An isoleucine on a β-strand sits at the heart of our site, on a CheW-like domain-containing protein from Candidatus Marinimicrobia. Hydrophobic neighbors adjoin it, with arginines and glutamates nearby.

The target sequence: MPHHAGNFDRTNTANSKESGLVQLVCFKLSQEDFGVDIHRVQEINRRVTVTRIPQSAAFVEGVIDLRGKIVPVIDLRRRFGFPVITEQSKESRIVVVETSKMTVGMIVDEVTEVLRLPTDSIKPTPELAQSDVEHQYILGVTNFPVARDEATGKTERLLIVLDMDQVFSKEEAKTLRELSEDLKS

Our starting nanobody: ELQLVESGGGLVQAGGSLTVSCAASGFTSSIKSSGWSRQAPGKERELVAAIGSDGSTYYADTVKGRFTISRDNAKNTLYLQMNSLKPEDTAMYYCAAAPFYLSYDDIPLWAYWGQGTQVTVSG

This is the structural model for those sequences.
């Protein structure tokens, strides 16, 4: 029985207590692992029927009514250019996050775990990784320990930490905010 | 840091009732969802019940109508009232919490866990 996974020895050895640890909500898009700061996450729900709104951007699915609030929903797989599997998985979730200007729901393939990691284990992704996901969307990368993968033998996987404030251009963020404002309670 | 401590487990006869409790201390204001999971010997851990800070609740099908989750915010204590207990309810019961709302069986997403309290249903 796995207890305390990713939760050992959280004693802060740095000069600043706050700079010692970060907590990330981890999710999958296709076969890739991503993380977002836990403090940005408001809710994680099963994928529900989204009210579609005619859009020029393919990654915008529409809106949902989330306990009386109208929240725009985007498909991160389409936003980042990953294949969208036609069959909807039972593992798919909508992760509702708060960004600097609005709350947005993100469709992901699976939400896997919450990790606690040393802040300094998250490294910049400058040069070598810029062809994967747009460099501007990434706060950093880290390797995190996983249970031994029986198929590959791997005990670590790469986690891409997103900057949710940068995922959308100025124009996109304005459009999404206006959708929320025009339909809000 | 947030700590969760379960209590109230024990041995009970089939058909009986038992309440387990979970006291939270530390950063309790960060809790948006709380819940109970259980793990029987040789089985995977399963979510039994959950409650959000807005009062919304979830119950696994195997316990609906028999178990009731509740929370006392003044005492930062989560309860699971278990009625009509069956031998199949025998398990280690774990309290868990998350700083976001959770709707369903997302066991790995619970950020904080207690040590567990054993419930054994005989007969």
């Amino acid at each position: 029985m796995p207890h305390h996974a990713g939760n050992f020895d959280r004693t802060n050895t740095a000069n600043s207590k706050e700079s010692g640890l970060v907590q990330l909500v981890c999710f999958k898009l296709s076969q890739e692992d991503f993380g977002v700061d836990i403090h940005r996450v408001q809710e994680i729900n099963r994928r529900v029927t989204v009210t579609r709104i005619p859009q020029s951007a393919a990654f915008v699915e529409g809106v949902i009514d989330l306990r009386g609030k109208i929240v725009p929903v985007i498909d991160l797989r389409r936003r980042f250019g990953f294949p969208v599997i036609t069959e909807q998985s039972k593992e798919s979730r909508i992760v509702v996050v708060e960004t600097s200007k609005m709350t947005v729901g993100m469709i992901v393939d699976e939400v896997t775990e919450v990790l606690r990691l040393p802040t300094d284990s998250i490294k910049p992704t400058p040069e070598l990784a810029q062809s994967d996901v747009e460099h501007q969307y990434i706060l950093g990368v880290t390797n995190f320990p996983v249970a031994r993968d029986e198929a590959t033998g791997k005990t670590e996987r790469l986690l891409i930490v997103l900057d949710m404030d940068q995922v959308f251009s100025k124009e996109e963020a304005k459009t999404l905010r206006e959708l929320s404002e025009d339909l809000k309670s | 840091e947030l700590q969760l401590v379960e209590s109230g487990g024990g041995l009970v006869q089939a058909g009986g009732s038992l309440t387990v409790s979970c006291a939270a201390s530390g950063f309790t204001s960060s809790i948006k969802s709380s819940g109970w999971s259980r793990q029987a010997p040789g089985k995977e851990r399963e979510l039994v019940a959950a409650i959000g800070s807005d009062g919304s609740t979830y119950y696994a099908d195997t316990v609906k109508g028999r178990f009731t989750i509740s929370r006392d915010n003044a005492k930062n204590t989560l309860y699971l009232q278990m009625n009509s207990l069956k031998p199949e309810d025998t398990a280690m019961y774990y309290c868990a919490a998350a700083p976001f709302y959770l709707s369903y069986d997302d066991i790995p997403l619970w950020a904080y866990w207690g040590q567990g309290t054993q419930v054994t249903v005989s007969g």

Numbering is sequential along each chain and follows no antibody scheme. That isoleucine is the target's I44, and the binder meets it with CDR3, where every substitution lies unless I say otherwise. Each mutant is made from the best design so far, the parent sequence, and compared with it. All structures and binding outcomes here are computed, with nothing measured.

## Mutant 1: F100I+A111D

Q: Binder F100 nestles among target V25, I38, V41, Q42 and I44, while binder A111 only grazes the target. Could you please tell me whether F100I+A111D loses or gains affinity?

A: It loses predicted affinity. No reliable pose emerges, so we cannot say which substitution is responsible.

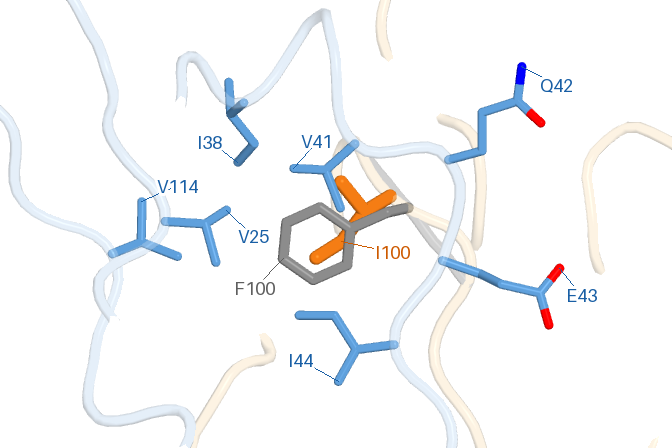
F100I among target V25, I38 and I44, with the old side chain gray, the new orange and target residues blue. In every panel, a dashed line is a polar contact in that particular model; the text goes by what most predictions agree on, which may be fewer bonds.

## Mutant 2: K32R

Q: Binder K32, in CDR1, brushes target Q42. Does the nanobody bind better with K32R?

A: No, about the same, by prediction. Arginine keeps both the charge and the marginal contact.

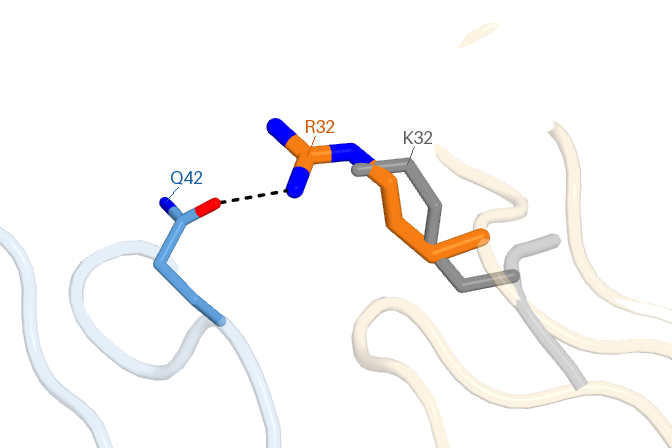
K32R beside target Q42.

## Mutant 3: P99I+S103I

Q: Binder P99 rests on target I38, and binder S103 skims target I44, N45 and R46. Briefly, please: what is the expected effect of P99I+S103I?

A: It is expected to diminish binding greatly, and the binder cannot be confidently placed. Proline may help shape the loop, though neither substitution is tested alone.

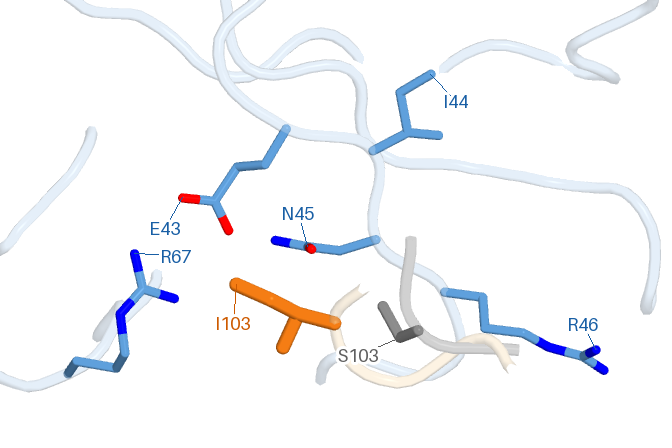
S103I near target I44, N45 and R46.

## Mutant 4: S103H+L109Y

Q: Binder S103 makes little contact, whereas binder L109 lies against target I44, V111 and E113. Is S103H+L109Y harmful or helpful?

A: Neither, apparently, in the model. The pose shifts, and H103 makes a backbone hydrogen bond with target I44 and touches N45. But Y109 misses target E113, and binder Y101 leaves target R67, so gains and losses may cancel.

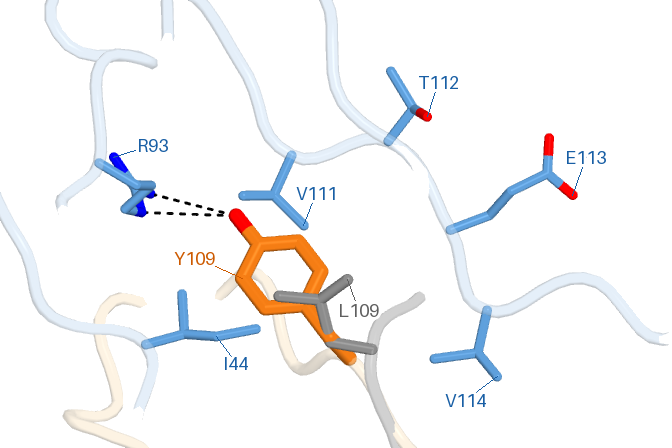
L109Y near target I44, V111 and E113.

## Mutant 5: Y101I+L102I

Q: Binder Y101 hydrogen-bonds backbone to backbone with target Q42 and I44, and leans on E43 and R67. Binder L102 touches target I44. Any binding penalty from Y101I+L102I?

A: None predicted, and no bonus either. In a shifted pose, I101 loses target R67 and I102 scarcely reaches target I44. The backbone bonds survive, which may be enough here.

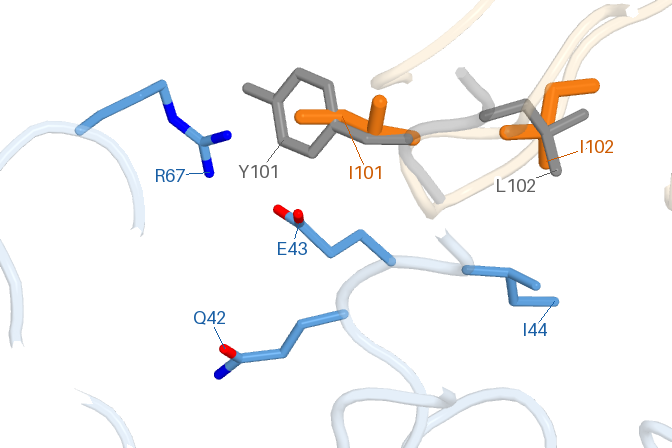
Y101I+L102I along target Q42, E43, I44 and R67.

## Mutant 6: Y101E

Q: Now an acid replaces the binder ring lying against target E43 and R67. Would you tell me whether Y101E loses or gains affinity?

A: Neither gain nor loss is predicted. The pose moves and E101 loses target R67, but keeps its backbone bonds and its contact with target E43. Binder K32 gains a hydrogen bond to target Q42, perhaps compensating.

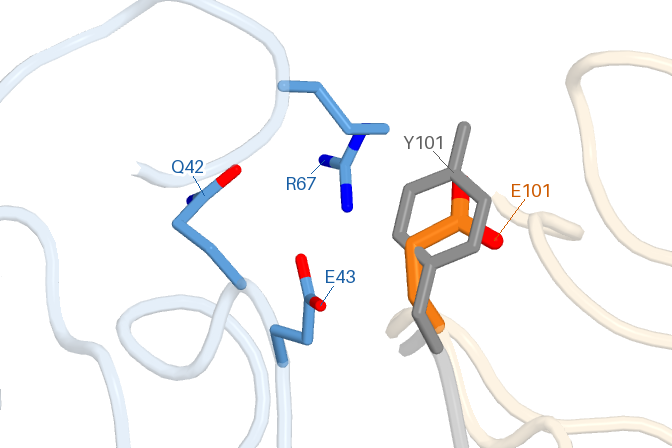
Y101E beside target Q42, E43 and R67.

## Mutant 7: P99F+L102I

Q: Binder P99 and L102 touch target I38 and I44, respectively. Is binding better with P99F+L102I?

A: No, it is predicted to be worse, with no trustworthy pose. Since L102I is tolerated in mutant 5, suspicion falls on P99F, without proof.

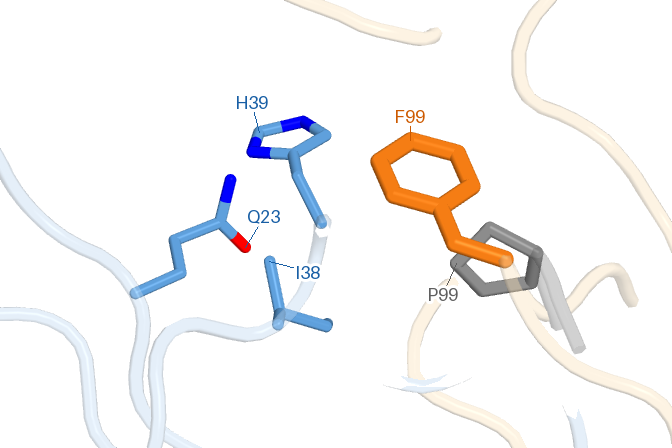
P99F near target Q23, I38 and H39.

## Mutant 8: P99M+D106Y

Q: Binder P99 sits on target I38, and binder D106 forms a salt bridge with target R93. What should we expect from P99M+D106Y?

A: Expect greatly diminished binding. The pose is uncertain; losing proline's rigidity, the acid's charge or both could be the cause.

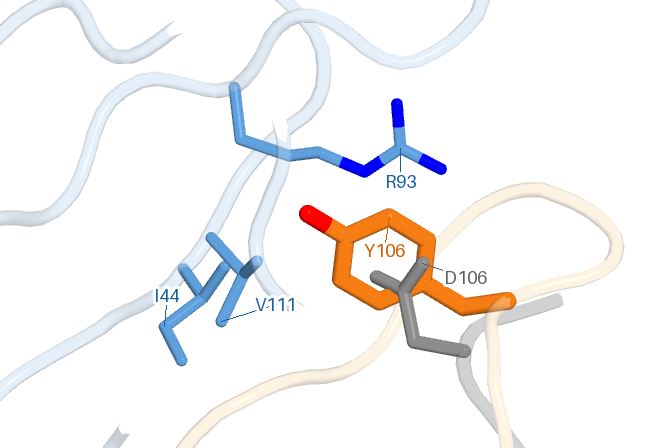
D106Y, laid onto the parent sequence's pose, near target I44, R93 and V111.

## Mutant 9: Y101P+D106E

Q: Binder Y101 pairs with the backbone of target Q42 and I44, and binder D106 with the charge of target R93. Is Y101P+D106E harmful or helpful?

A: Harmful, the prediction suggests. In a shifted pose, P101 loses the backbone pairing, E106 hardly reaches target R93, and binder L109 leaves target I44. Proline has no amide hydrogen to donate, which plausibly contributes, as may the broken salt bridge.

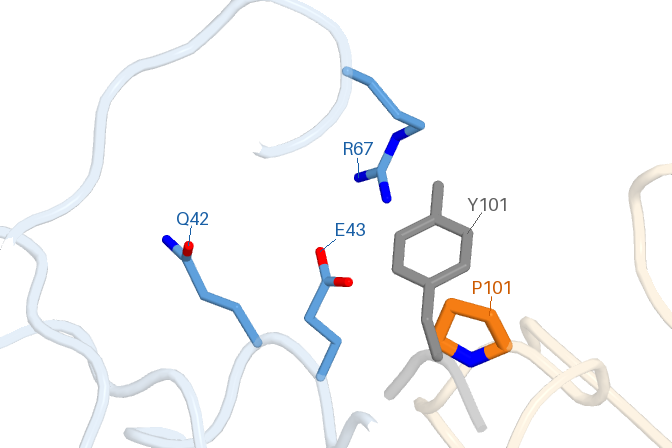
Y101P beside target Q42, E43 and R67.

## Mutant 10: Y101K+Y112D

Q: Binder Y101 contacts target E43 and R67, and binder Y112 hydrogen-bonds to target Q23. Any penalty from Y101K+Y112D?

A: None, and no bonus either, as modelled. The pose shifts, with K101 keeping the backbone bonds but approaching the like charge of target R67. D112 trades its hydrogen bond for a salt bridge with target R116, possibly offsetting that repulsion.

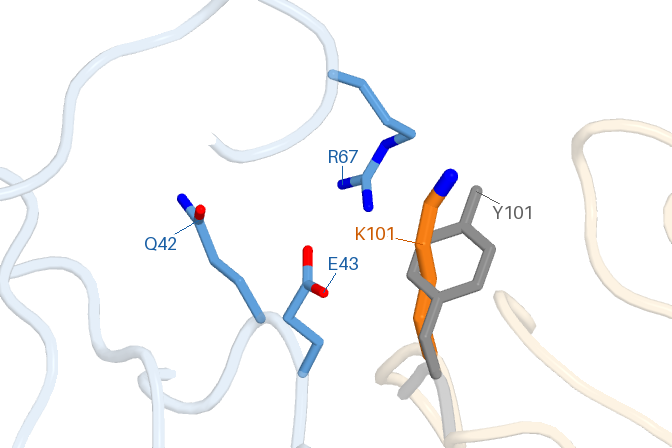
Y101K beside target Q42, E43 and R67.

## Mutant 11: F100Y+S103R

Q: Binder F100 occupies the patch around target V25, I38 and I44, while binder S103 skims target I44 through R46. Can you tell me whether F100Y+S103R loses or gains affinity?

A: It gains predicted affinity and becomes the parent sequence. Y100 keeps the same partners, R103 only brushes target N45, and binder K32 gains a hydrogen bond to target Q42. That bond may help, but neither substitution can claim the credit alone.

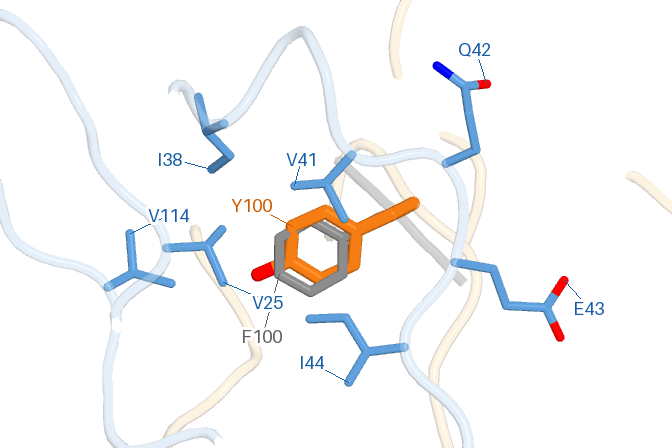
F100Y among target V25, I38, V41, Q42 and I44.

## Mutant 12: G52L+R103K

Q: Binder G52, in CDR2, has no lasting target contact, and binder R103 grazes target N45. Does the nanobody bind better with G52L+R103K?

A: Yes, better by prediction, and both substitutions carry forward. Neither new residue holds a steady contact, yet binder P108 now meets target E113 and makes a backbone hydrogen bond with V114. The benefit may be indirect, through loop positioning.

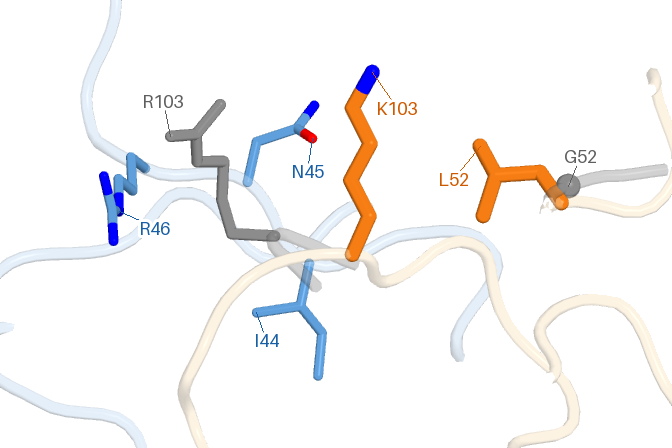
G52L+R103K, with target I44, N45 and R46.

## Mutant 13: L109R

Q: Binder L109 lies against target I44, V111 and E113. A short answer, if you would: what is the expected effect of L109R?

A: It is expected to diminish binding sharply. Arginine hydrogen-bonds to the backbone of target V111 but leaves I44 and E113, and binder P108 loses its contacts. A charge seems poorly suited to this largely hydrophobic spot.

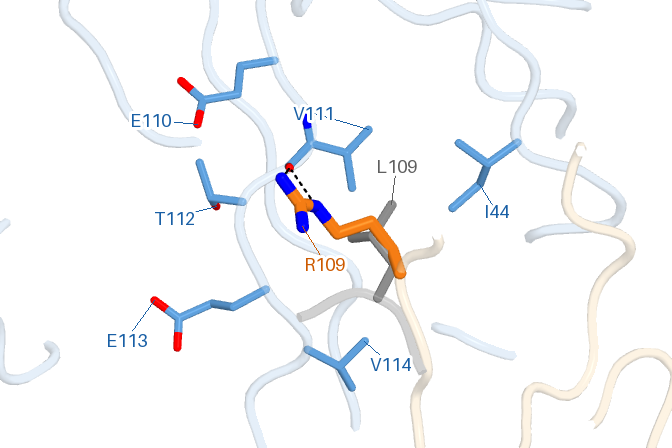
L109R near target I44, V111 and E113.

## Mutant 14: Y101I+Y104I

Q: Binder Y101 leans on target E43 and R67, and binder Y104 on target N45 and R46. Is Y101I+Y104I harmful or helpful?

A: Apparently neither, as computed. I101 keeps the backbone bonds but loses target R67, while I104 exchanges target N45 for R93. Binder K103 gains a salt bridge with target E43 but nears R67's positive charge, so the effects may balance.

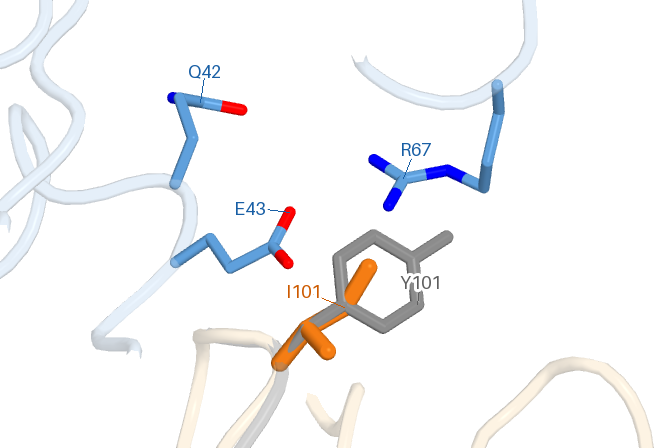
Y101I beside target Q42, E43 and R67.

## Mutant 15: P108W+L109I

Q: Binder P108 engages target E113 and V114, and binder L109 covers target I44, V111 and E113. Any binding penalty from P108W+L109I?

A: Yes, a predicted penalty. W108 finds no stable contact and I109 loses target I44. As the pose shifts, binder Y100 and Y104 also shed contacts, suggesting that the new shapes unseat the loop.

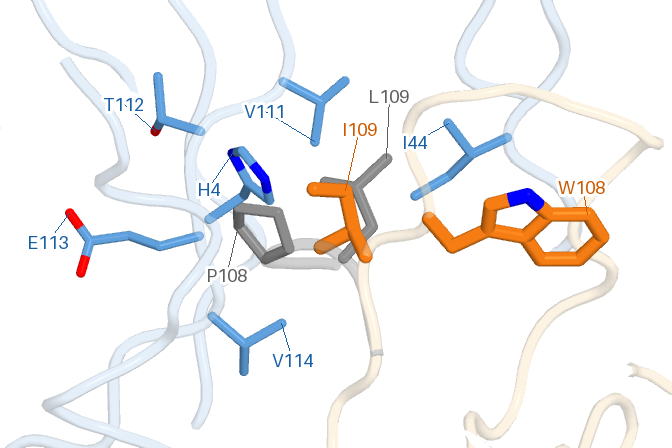
P108W+L109I near target I44, V111, E113 and V114, with the old binder laid onto the new pose.

## Mutant 16: Y101H

Q: Binder Y101 still pairs with target Q42 and I44 and touches E43 and R67. Would you kindly say whether Y101H loses or gains affinity?

A: It loses affinity in the prediction. Histidine retains all those contacts, so they do not explain the loss.

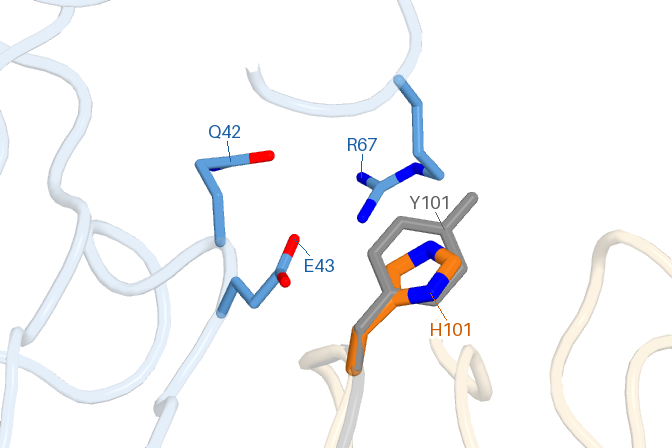
Y101H beside target Q42, E43 and R67.

## Mutant 17: L109D

Q: Consider a short acid where binder L109 meets target I44, V111 and E113. Is binding better with L109D?

A: No, it is modelled as far worse. D109 still touches target I44 and V111 and forms a salt bridge with R93, while binder D106 gains one with target R46. But the pose shifts, and binder Y100 and Y104 lose contacts. Added ion pairs apparently cannot replace leucine's hydrophobic fit.

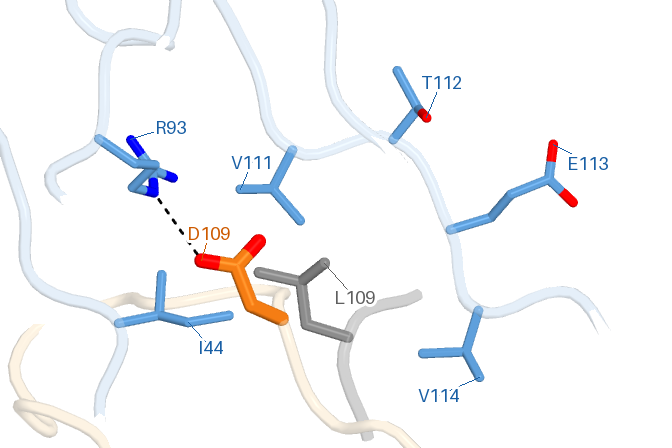
L109D near target I44, R93 and V111.

## Mutant 18: Y104T

Q: Binder Y104 rests against target N45 and R46. Please, what is the expected effect of Y104T?

A: It is expected to enhance binding, and it is kept. Threonine retains those partners and adds target I44 and R93. Binder L102 settles onto target I44, and binder K103 forms a salt bridge with target E43. The smaller side chain probably lets the loop lie closer.

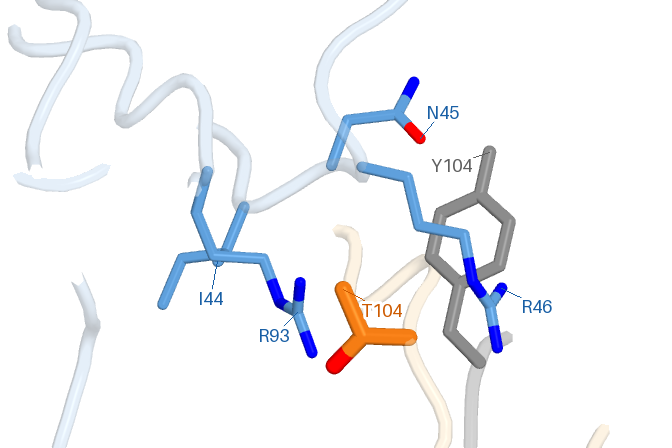
Y104T among target I44, N45, R46 and R93.

## What this target wants

The best design carries G52L+F100Y+S103K+Y104T and is predicted to bind far better than the start, with a confidently modelled interface.

Its sequence: ELQLVESGGGLVQAGGSLTVSCAASGFTSSIKSSGWSRQAPGKERELVAAILSDGSTYYADTVKGRFTISRDNAKNTLYLQMNSLKPEDTAMYYCAAAPYYLKTDDIPLWAYWGQGTQVTVSG

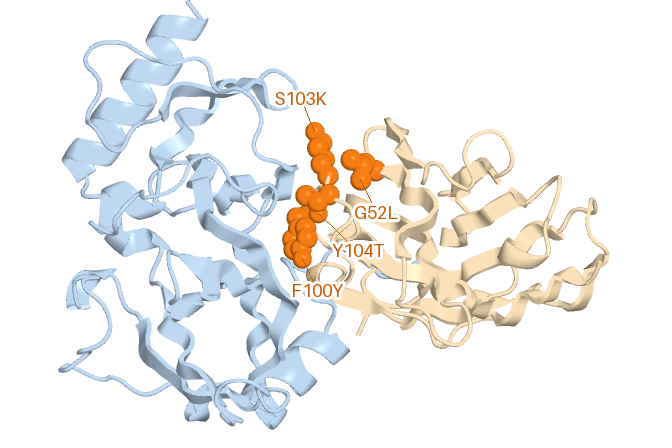
The final complex, target pale blue and binder pale orange, with side chains that differ from the start as orange spheres.

The predictions favor a CDR3 that pairs its backbone with the target's strands: binder 101 with target Q42 and I44, binder 103 with target I44, and binder P108 with target V114. Around target I44, they favor an aromatic ring at binder 100, leucine at 109 and a small threonine at 104. Complementary charges border this core, with binder K103, D105, D106 and E1 meeting target E43, R46, R93 and R116, respectively. Binder L52 arrives together with K103, so its own contribution is unknown.

Binder 101 tolerates several side chains, although histidine fares worse, as does the mutant containing proline. The predictions argue most clearly against a charge at binder 109. They also favor keeping binder P99, D106 and P108, with the caution that each is only ever replaced alongside another substitution.